# Substitutions in a minibinder against the MAM domain of human apical endosomal glycoprotein

The binder covered a stretch of exposed beta strands and neighbouring loops on the MAM domain of human apical endosomal glycoprotein. This surface mixed leucines and a tryptophan with threonines, charged side chains and backbone groups available for hydrogen bonding.

Target sequence: FACDFEQDPCGWRDISTSGYSWLRDRAGAALEGPGPHSDHTLGTDLGWYMAVGTHRGKEASTAALRSPTLREAASSCKLRLWYHAASGDVAELRVELTHGAETLTLWQSTGPWGPGWQELAVTTGRIRGDFRVTFSATRNATHRGAVALDDLEFWDCGL

The binder was 63 residues long, with an N-terminal loop followed by two helices.

Starting sequence: GYIDVPYLMENAMEFMMQQMRRAQENLGGAASRKDEEKIMQQFMGIMQQYMNLAERDAREAQQ

Backbone model:
């Protein structure tokens, strides 16, 4: 299960509760912002990705993007993704697992953020039953908060 | 239980150690100490999540 966002969000849903939220975007349309200036899939300003914009709210905010429901995970199940965050754009990135009423943090980072697209691979281990994964970006009131995601893939999950 | 908690604990420790190394290398001095404290607090919070789940699983297995 993989999504390059070139046609649609492939079942990933924005679940943000504020104006700081995810939308499907293109580098050419966002030329005014801090980036990215090309997508990861195509390496051009014509490709699509999921992004959180920089304007809105003076308060700390979290944007959350949630996966479709997966039915279970084999031991080697992992989420691989590429993210783009310019220095100072975001205070925290986090990957969370939701299974039933439980939410667990699989990965988080407060930076520093490298230039360009960065790869992240997060393994879940064996999971029995339905689960979802949420990618969250949190900005401080002083940050622009621009974050993009592309090429999200669940690998070796299911069965 | 439904989730492999020991596996997640190992992953969390690995990420925490990576973050700690970067903080020590990149910032140094007093700034590094602030980041190191934050990293440890976040790690302890994550580990508490995992320990709570593991304890619940153990209770259910005993019935």
């Amino acid at each position: 299960f993989a999504c390059d966002f070139e046609q649609d969000p492939c079942g990933w849903r924005d679940i943000s509760t504020s104006g700081y939220s995810w939308l499907r975007d293109r580098a050419g349309a966002a030329l005014e912002g801090p980036g990215p200036h090309s997508d990861h899939t195509l390496g051009t300003d014509l490709g699509w990705y999921m992004a959180v914009g920089t304007h809105r709210g003076k308060e700390a905010s979290t944007a959350a993007l949630r996966s479709p429901t997966l039915r279970e995970a084999a031991s080697s199940c992992k989420l691989r993704l590429w993210y783009h965050a310019a220095s100072g754009d975001v205070a925290e990135l986090r990957v969370e697992l939701t299974h039933g009423a439980e939410t667990l943090t699989l990965w988080q980072s407060t930076g520093p953020w490298g230039p360009g697209w960065q790869e992240l691979a997060v393994t879940t281990g064996r999971i029995r039953g339905d689960f979802r994964v949420t990618f969250s970006a949190t900005r401080n009131a002083t940050h622009r908060g621009a974050v993009a995601l592309d090429d999200l893939e669940f690998w070796d999950c299911g069965l | 239980g439904y989730i492999d908690v020991p596996y997640l604990m190992e992953n969390a420790m690995e990420f925490m150690m990576q973050q700690m190394r970067r903080a020590q290398e990149n910032l140094g001095g007093a700034a590094s100490r602030k980041d190191e404290e934050k990293i440890m607090q976040q790690f302890m919070g994550i580990m508490q999540q995992y320990m709570n789940l593991a304890e619940r699983d153990a209770r259910e297995a005993q019935q």

Nothing was measured in a laboratory: all structures were predicted, and each effect was judged by a computed interface score.

In the starting model, the binder's loop paired with the backbone of target Arg126 and Arg128. Helix 1 ran past target Thr123 and Trp107, and helix 2 lay along the strand from target Glu102 to Gln108. Each variant was made from, and compared with, the best design up to that point, called the working design. All substitutions were in the binder.

Variant 1. Gly1Glu/Phe15Leu/Ile46His altered the loop and both helices. Gly1 had grazed target Arg128, Phe15 in helix 1 had rested on target Trp107, and Ile46 in helix 2 had lain against target Thr105. Predicted affinity decreased sharply, and the starting design was retained. The variant could not be placed reliably on the target, so its contacts were unreadable and no single substitution could be blamed.

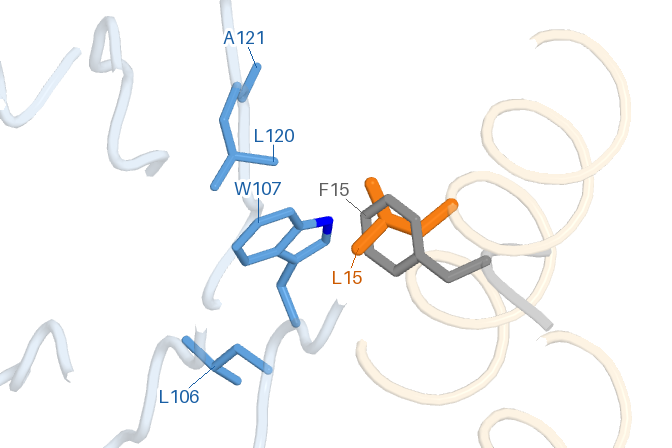
Phe15Leu beside target Leu106, Trp107, Leu120 and Ala121, with the old side chain gray, the new one orange and target residues blue. Only one of the repeated predictions is pictured each time, with dashes for its possible hydrogen bonds; the description keeps to bonds found in a majority of the models.

Variant 2. Tyr7Leu/Phe15Met/Ile46His replaced the helix 1 tyrosine that spanned target Thr123, Thr124 and Gly125, along with the residues covering target Trp107 and Thr105. It was far inferior by the score and was dropped. Leu7 reached only target Thr123, Met15 met target Trp107 and Gln108, and His46 stayed on target Thr105, while binder Ile3 and Leu8 lost packing. His46, shared with variant 1, may have fitted poorly where a branched nonpolar side chain had been, but it was not isolated.

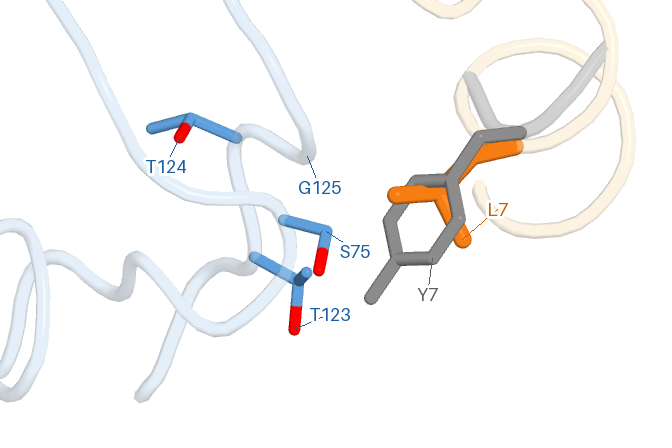
Tyr7Leu beside target Ser75, Thr123, Thr124 and Gly125.

Variant 3. Phe15Gln exchanged the aromatic ring lying on target Trp107 for a polar amide. The variant was expected to be a stronger binder and became the working design. Gln15 hydrogen-bonded to the backbone of target Leu106, although binder Leu8 lost its contact with that leucine. An amide can satisfy exposed backbone groups that a phenyl ring merely covers, which may explain why glutamine suited this site.

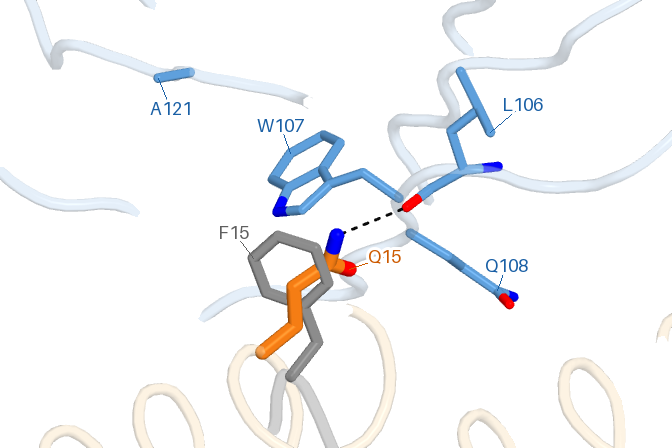
Phe15Gln with target Leu106, Trp107, Gln108 and Ala121.

Variant 4. Gln42Ile removed a helix 2 amide that had leaned on target Gln108 and hydrogen-bonded to target Thr110. Predicted affinity was essentially unchanged, so the working design kept glutamine. Ile42 preserved the packing but could not form the hydrogen bond, and binder Gln15 also lost its bond to target Leu106. Nonpolar contact may have roughly offset these losses.

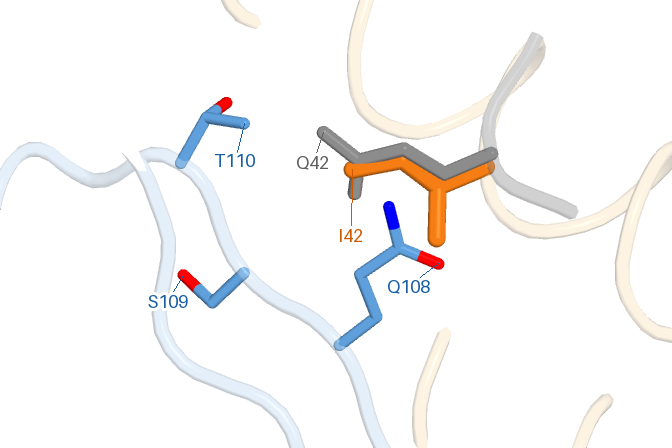
Gln42Ile next to target Gln108, Ser109 and Thr110.

Variant 5. Tyr2Asp/Asn26Leu/Asp35Met changed both ends of the interface. Tyr2 in the loop had touched target Arg126 and Arg128, Asn26 in helix 1 had lacked a steady partner, and Asp35 in helix 2 had only brushed target Pro112. Predicted affinity increased, and all three substitutions were carried forward. Asp2 lay against target His99 and Arg128 and kept the backbone pairing. Leu26 and Met35, joined by binder Leu27, gathered around target Pro112, with Met35 also reaching target Gly111, and binder Arg22 bonded to target Gln118. Both burial of the proline ring and a negative charge near the target's arginines could have contributed.

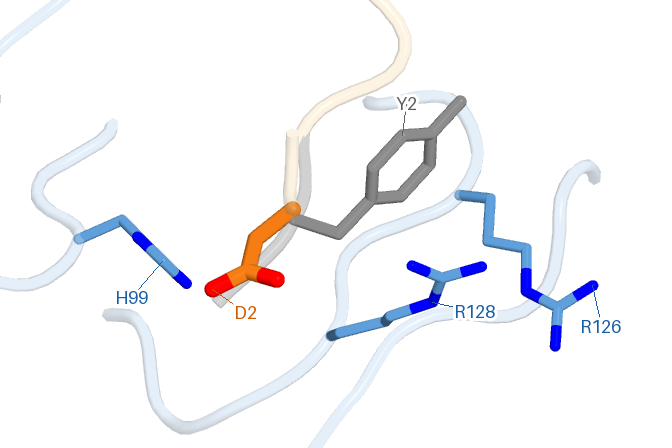
Tyr2Asp among target His99, Arg126 and Arg128.

Variant 6. Asp2Tyr restored tyrosine where aspartate had contacted target His99 and Arg128, isolating one part of the previous change. The result was inferior by the score, and Asp2 stayed. Tyr2 touched the same residues and made the same backbone hydrogen bond, so contacts alone did not explain the difference. A plausible cause was the loss of electrostatic attraction to target Arg126 and Arg128.

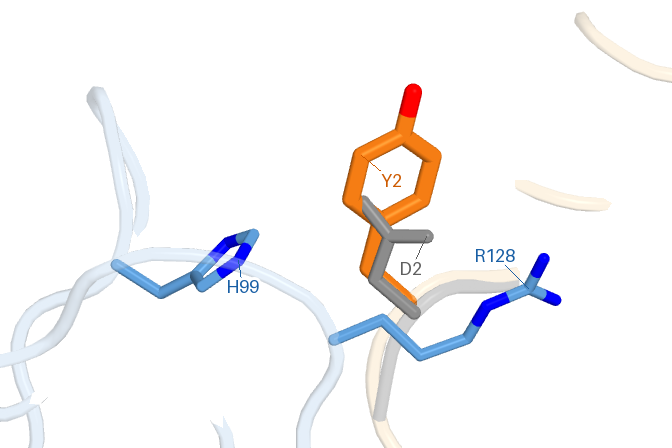
Asp2Tyr with target His99 and Arg128.

Variant 7. Arg56Glu reversed the charge of a helix 2 residue that had formed a salt bridge with target Glu102. The two designs were comparable by the score, and Arg56 was retained. Glu56 placed a negative charge near the target's glutamate with no evident penalty. The bridge probably contributed little, as is common when water screens charges at an interface's edge.

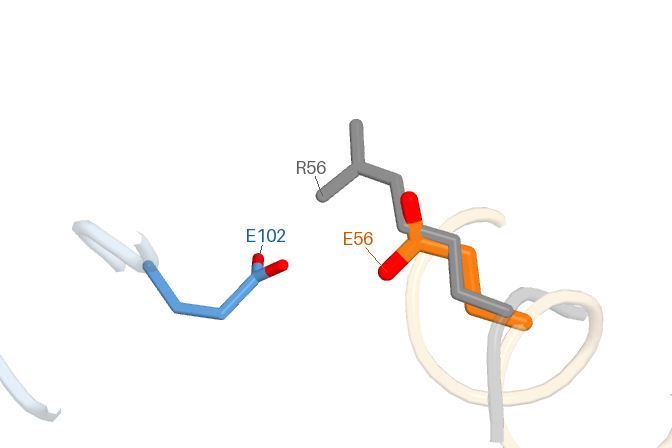
Arg56Glu opposite target Glu102.

Variant 8. Asn11Gln lengthened a helix 1 amide that, in the working design, had only skimmed target Leu106 and Thr123. Predicted affinity held level, and the substitution was not adopted. Gln11 hydrogen-bonded to target Thr123, and binder Asp2 gained a salt bridge with target Arg128. These polar contacts may have done little more than replace interactions with water.

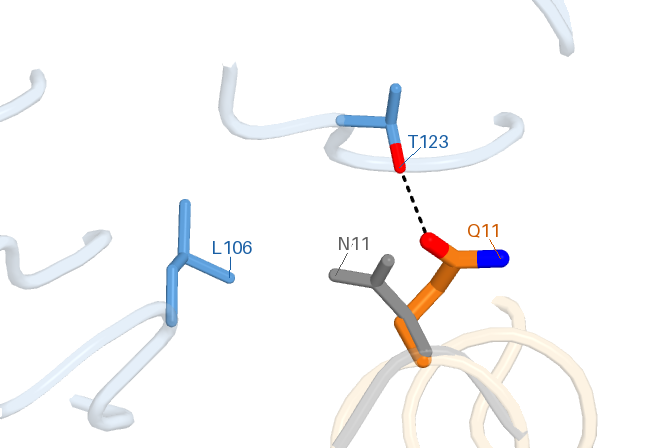
Asn11Gln near target Leu106 and Thr123.

Variant 9. Gln42Ile was made again, now alongside Asp2, Leu26 and Met35. As before, the glutamine had touched target Gln108 and bonded to target Thr110. This time the variant was slightly superior by the score and became the working design. Ile42 rested on target Gln108, while binder Gln15 again lost its backbone bond to target Leu106, which therefore seemed dispensable. The nearby packing around target Pro112 may have made isoleucine more useful, though its own contacts were the same as in variant 4.

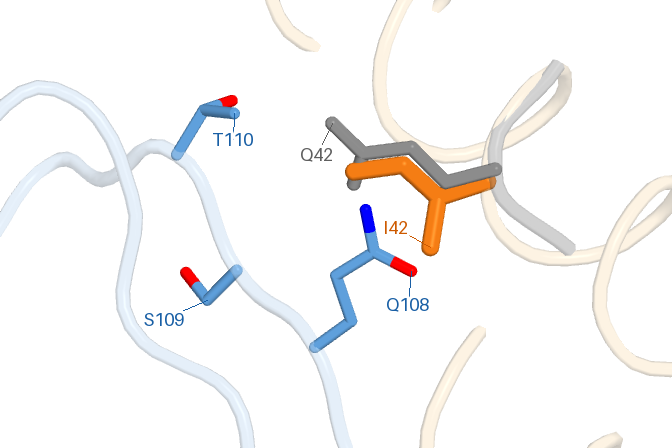
Gln42Ile alongside target Gln108, Ser109 and Thr110.

Variant 10. Tyr7Ala/Ser32Arg/Arg56Lys removed the ring covering target Thr123 to Gly125 and changed two helix 2 residues. Ser32 had made no lasting target contact, whereas Arg56 had paired with target Glu102. The variant was expected to bind about as strongly and was set aside. Ala7 scarcely reached target Gly125, Arg32 found no partner, and Lys56 maintained the salt bridge. New contacts from binder Asp4 to target Arg126 and from binder Asn11 to target Leu106 may have compensated for the missing ring.

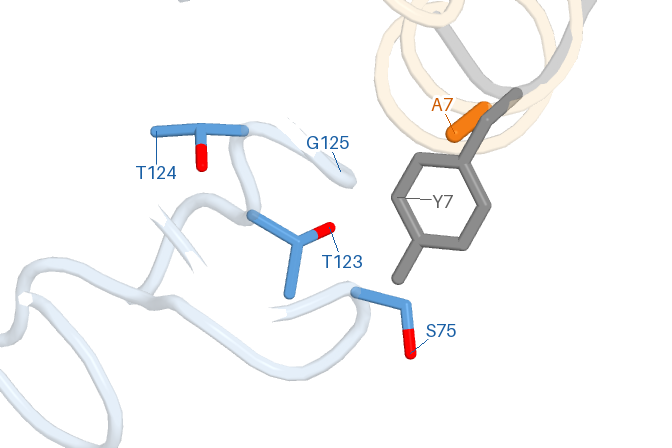
Tyr7Ala beside target Ser75, Thr123, Thr124 and Gly125.

Variant 11. Gln15Asn shortened the helix 1 side chain that now rested on target Trp107. Predicted affinity showed no clear change, and Gln15 remained. Asn15 made only glancing contact with target Leu106 and Trp107. Close packing here thus seemed unnecessary, suggesting that the earlier gain owed more to replacing phenylalanine with a smaller polar group than to a particular contact.

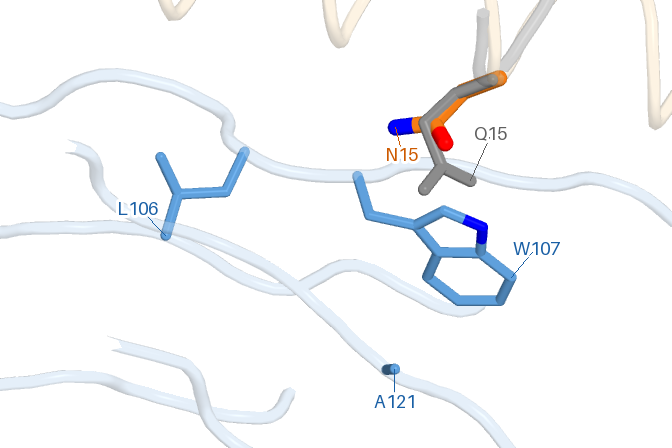
Gln15Asn with target Leu106, Trp107 and Ala121.

Variant 12. Tyr7Ala, on its own, took away the ring that lay across target Thr123, Thr124 and Gly125. It was neither superior nor inferior by the score, and the tyrosine was kept. Ala7 just brushed target Gly125. Binder Asp4 settled against target Arg126, and binder Asn11 switched its hydrogen bond from target Thr123 to the backbone of target Leu106. Either the ring contributed little or its neighbours made up for its absence.

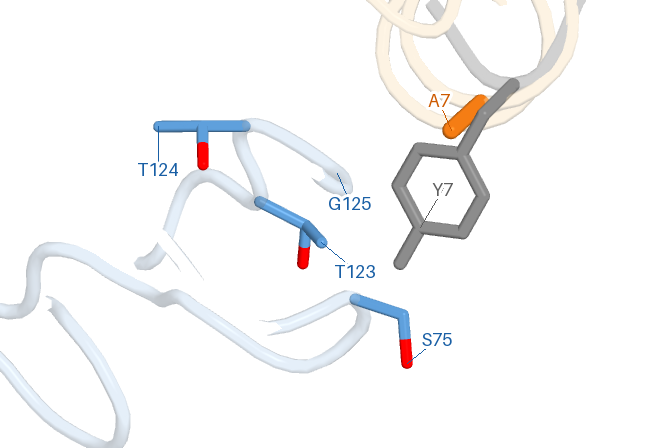
Tyr7Ala with target Ser75 and Thr123 to Gly125.

Variant 13. Asp2Tyr/Leu8Asn/Arg22Asn replaced the aspartate beside target His99 and Arg128 and two helix 1 residues. Leu8 had lain on target Thr124, and Arg22 had bonded to target Gln118. The variant was expected to be a weaker binder and was discarded. Tyr2 gained a hydrogen bond to target Glu102 and Asn8 one to the backbone of target Thr124, but Asn22 had no steady partner, and binder Asp4 lost its backbone pairing with target Arg126. Given variant 6, Asp2Tyr probably explained at least part of the decline.

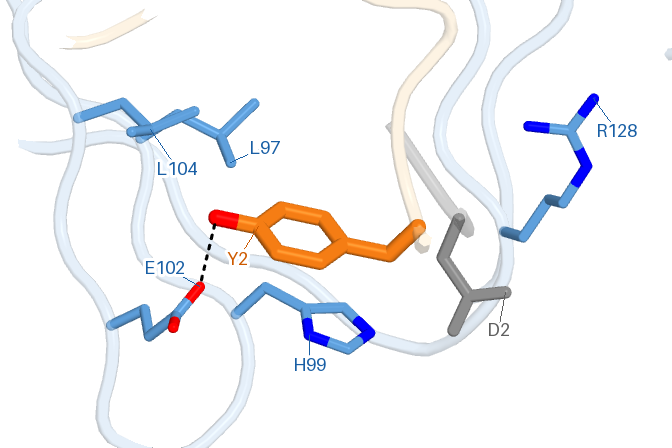
Asp2Tyr among target Leu97, His99, Glu102, Leu104 and Arg128.

Variant 14. Ile3Phe enlarged the loop residue that had nestled against target His99 and Leu104. Predicted affinity probably decreased, and Ile3 stayed. The ring kept both partners and also reached target Leu97, Glu102 and Ile127. However, binder Tyr50 lost contact with target Leu104, and binder Gln49 lost a hydrogen bond to target Thr105. The added bulk may have disturbed the seating of helix 2.

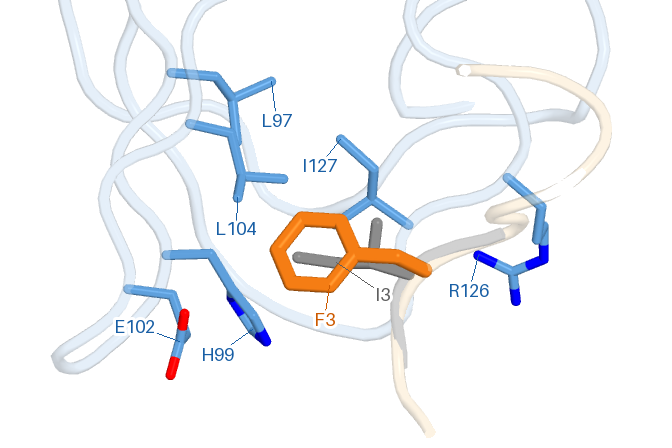
Ile3Phe amid target Leu97, His99, Glu102, Leu104, Arg126 and Ile127.

Variant 15. Tyr7Ala/Ala12Leu/Asn52Asp combined removal of the ring over target Thr123 to Gly125 with a substitution in each helix at positions lacking steady target contact. Predicted affinity stayed about the same, leaving the working design in place. Leu12 and Asp52 did not engage the target, and Ala7 barely reached it. Binder Asp4 and Asn11 rearranged as in variant 12, so the two added substitutions appeared to matter little.

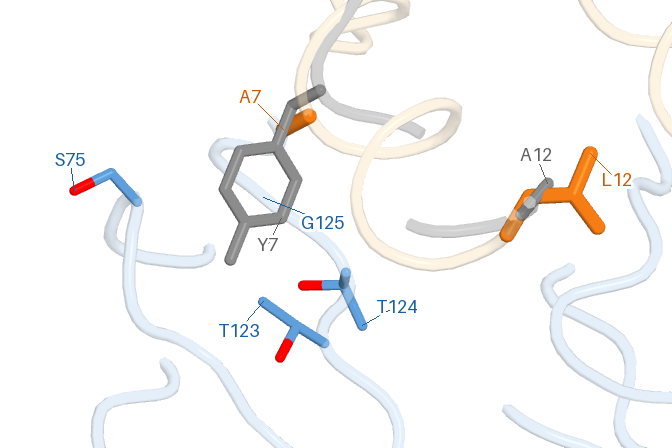
Tyr7Ala/Ala12Leu with target Ser75, Thr123, Thr124 and Gly125.

Variant 16. Arg56Lys swapped one positive side chain for another at the salt bridge with target Glu102. The variant was roughly equivalent by the score and was not carried forward. Lys56 formed the same bridge. Since glutamate had also been tolerated, neither the shape nor the charge of this side chain seemed important.

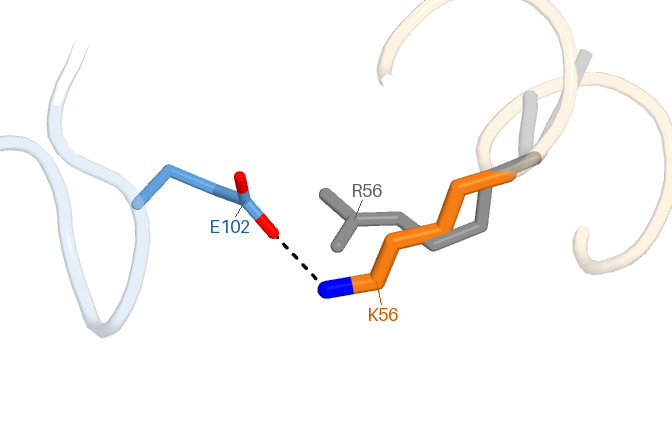
Arg56Lys opposite target Glu102.

Variant 17. Asp4Pro/Gln19Phe/Ile46Asn changed a contact in each binder segment. Asp4 had paired backbone to backbone with target Arg126, Gln19 had bonded to the backbone of target Gln108, and Ile46 had covered target Thr105. The variant was expected to be a much weaker binder and was rejected. No dependable bound arrangement emerged, so any explanation rested on chemistry: proline lacks a backbone NH, a phenyl ring cannot replace an amide's hydrogen bond, and asparagine offers little nonpolar surface. Any of these could have been responsible.

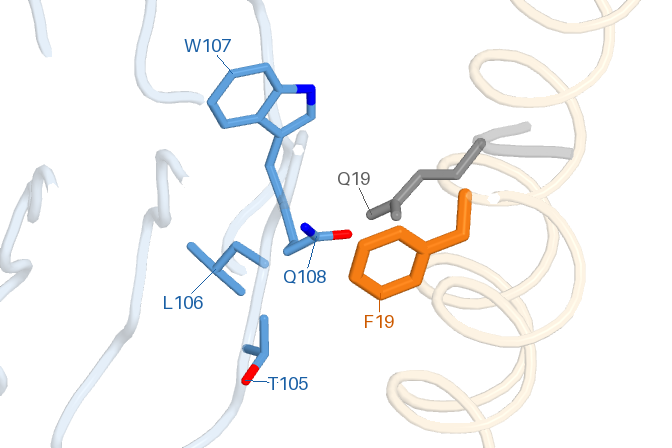
Gln19Phe near target Thr105 to Gln108, with the old binder laid onto the new pose.

Variant 18. Ile3Leu moved the branch point of the side chain touching target His99 and Leu104 without changing its size. Predicted affinity was about equal, and isoleucine was retained. Leu3 kept target His99 and traded target Leu104 for Leu97 and Ile127. This patch apparently accommodated either aliphatic shape more readily than the larger phenylalanine.

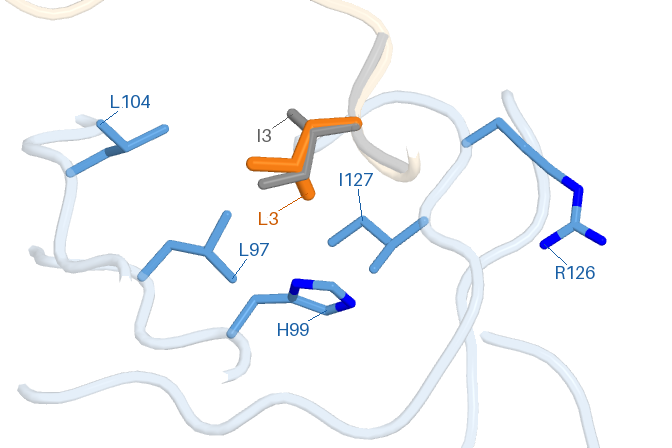
Ile3Leu amid target Leu97, His99, Leu104, Arg126 and Ile127.

Variant 19. Ile3Leu/Tyr7Ala/Ile42Arg altered three packing residues: Ile3 on target His99 and Leu104, Tyr7 on target Thr123 to Gly125, and Ile42 on target Gln108. It was on a par with the working design by the score and was not adopted. Leu3 met target His99 and Ile127, Ala7 made little contact, and Arg42 lay along target Gln108 while hydrogen-bonding to target Thr110. Arginine's long aliphatic stem may have stood in for isoleucine.

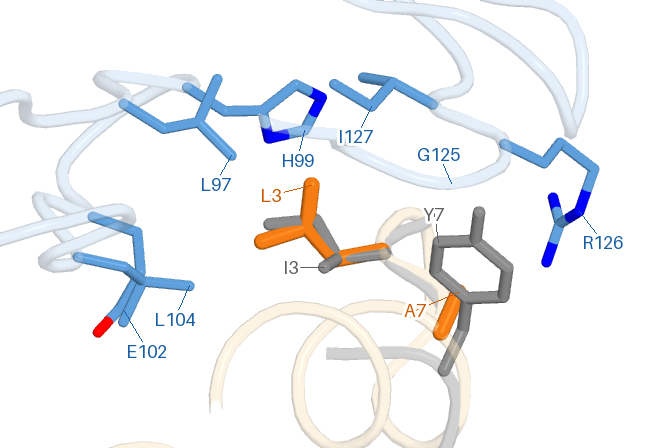
Ile3Leu/Tyr7Ala with target Leu97, His99, Glu102, Leu104 and Gly125 to Ile127.

The best design overall was variant 9, which carried Tyr2Asp/Phe15Gln/Asn26Leu/Asp35Met/Gln42Ile. It was far superior to the starting design by the score, and its interface was predicted with confidence.

Final sequence: GDIDVPYLMENAMEQMMQQMRRAQELLGGAASRKMEEKIMQIFMGIMQQYMNLAERDAREAQQ

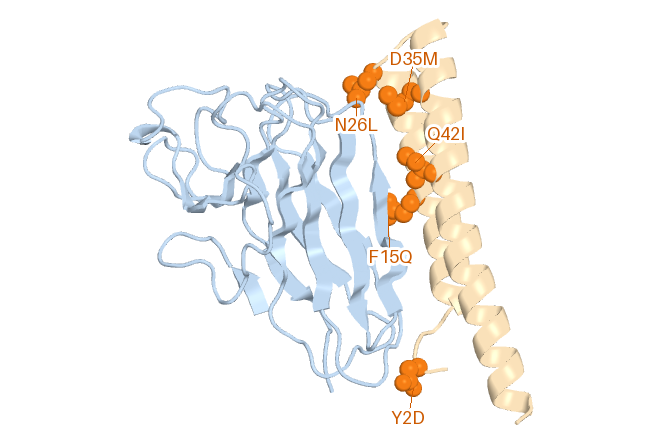
The whole final complex, with the target pale blue, the binder pale orange and side chains that differ from the start as orange spheres.

The predictions most clearly favored aspartate over tyrosine at binder position 2, near the target's arginines, and a polar amide over phenylalanine at position 15, beside target Leu106 and Trp107. Nonpolar residues at positions 26 and 35 covered target Pro112, although their benefit was never separated from that of Asp2. Isoleucine at position 42 offered a slight advantage that depended on the rest of the sequence, and position 3 accepted isoleucine or leucine. Positions 7, 11 and 56 tolerated the single substitutions made there.

The favored design also kept hydrogen bonds to the target's backbone from binder positions 2, 4, 19, 49 and 50, along with Ile46 against target Thr105. All three large decreases involved a polar replacement for Ile46, though always with other substitutions. The predictions therefore favored preserving that nonpolar contact and the backbone bonds, while avoiding the aromatic residues tried at positions 2 and 15 and probably the one at position 3.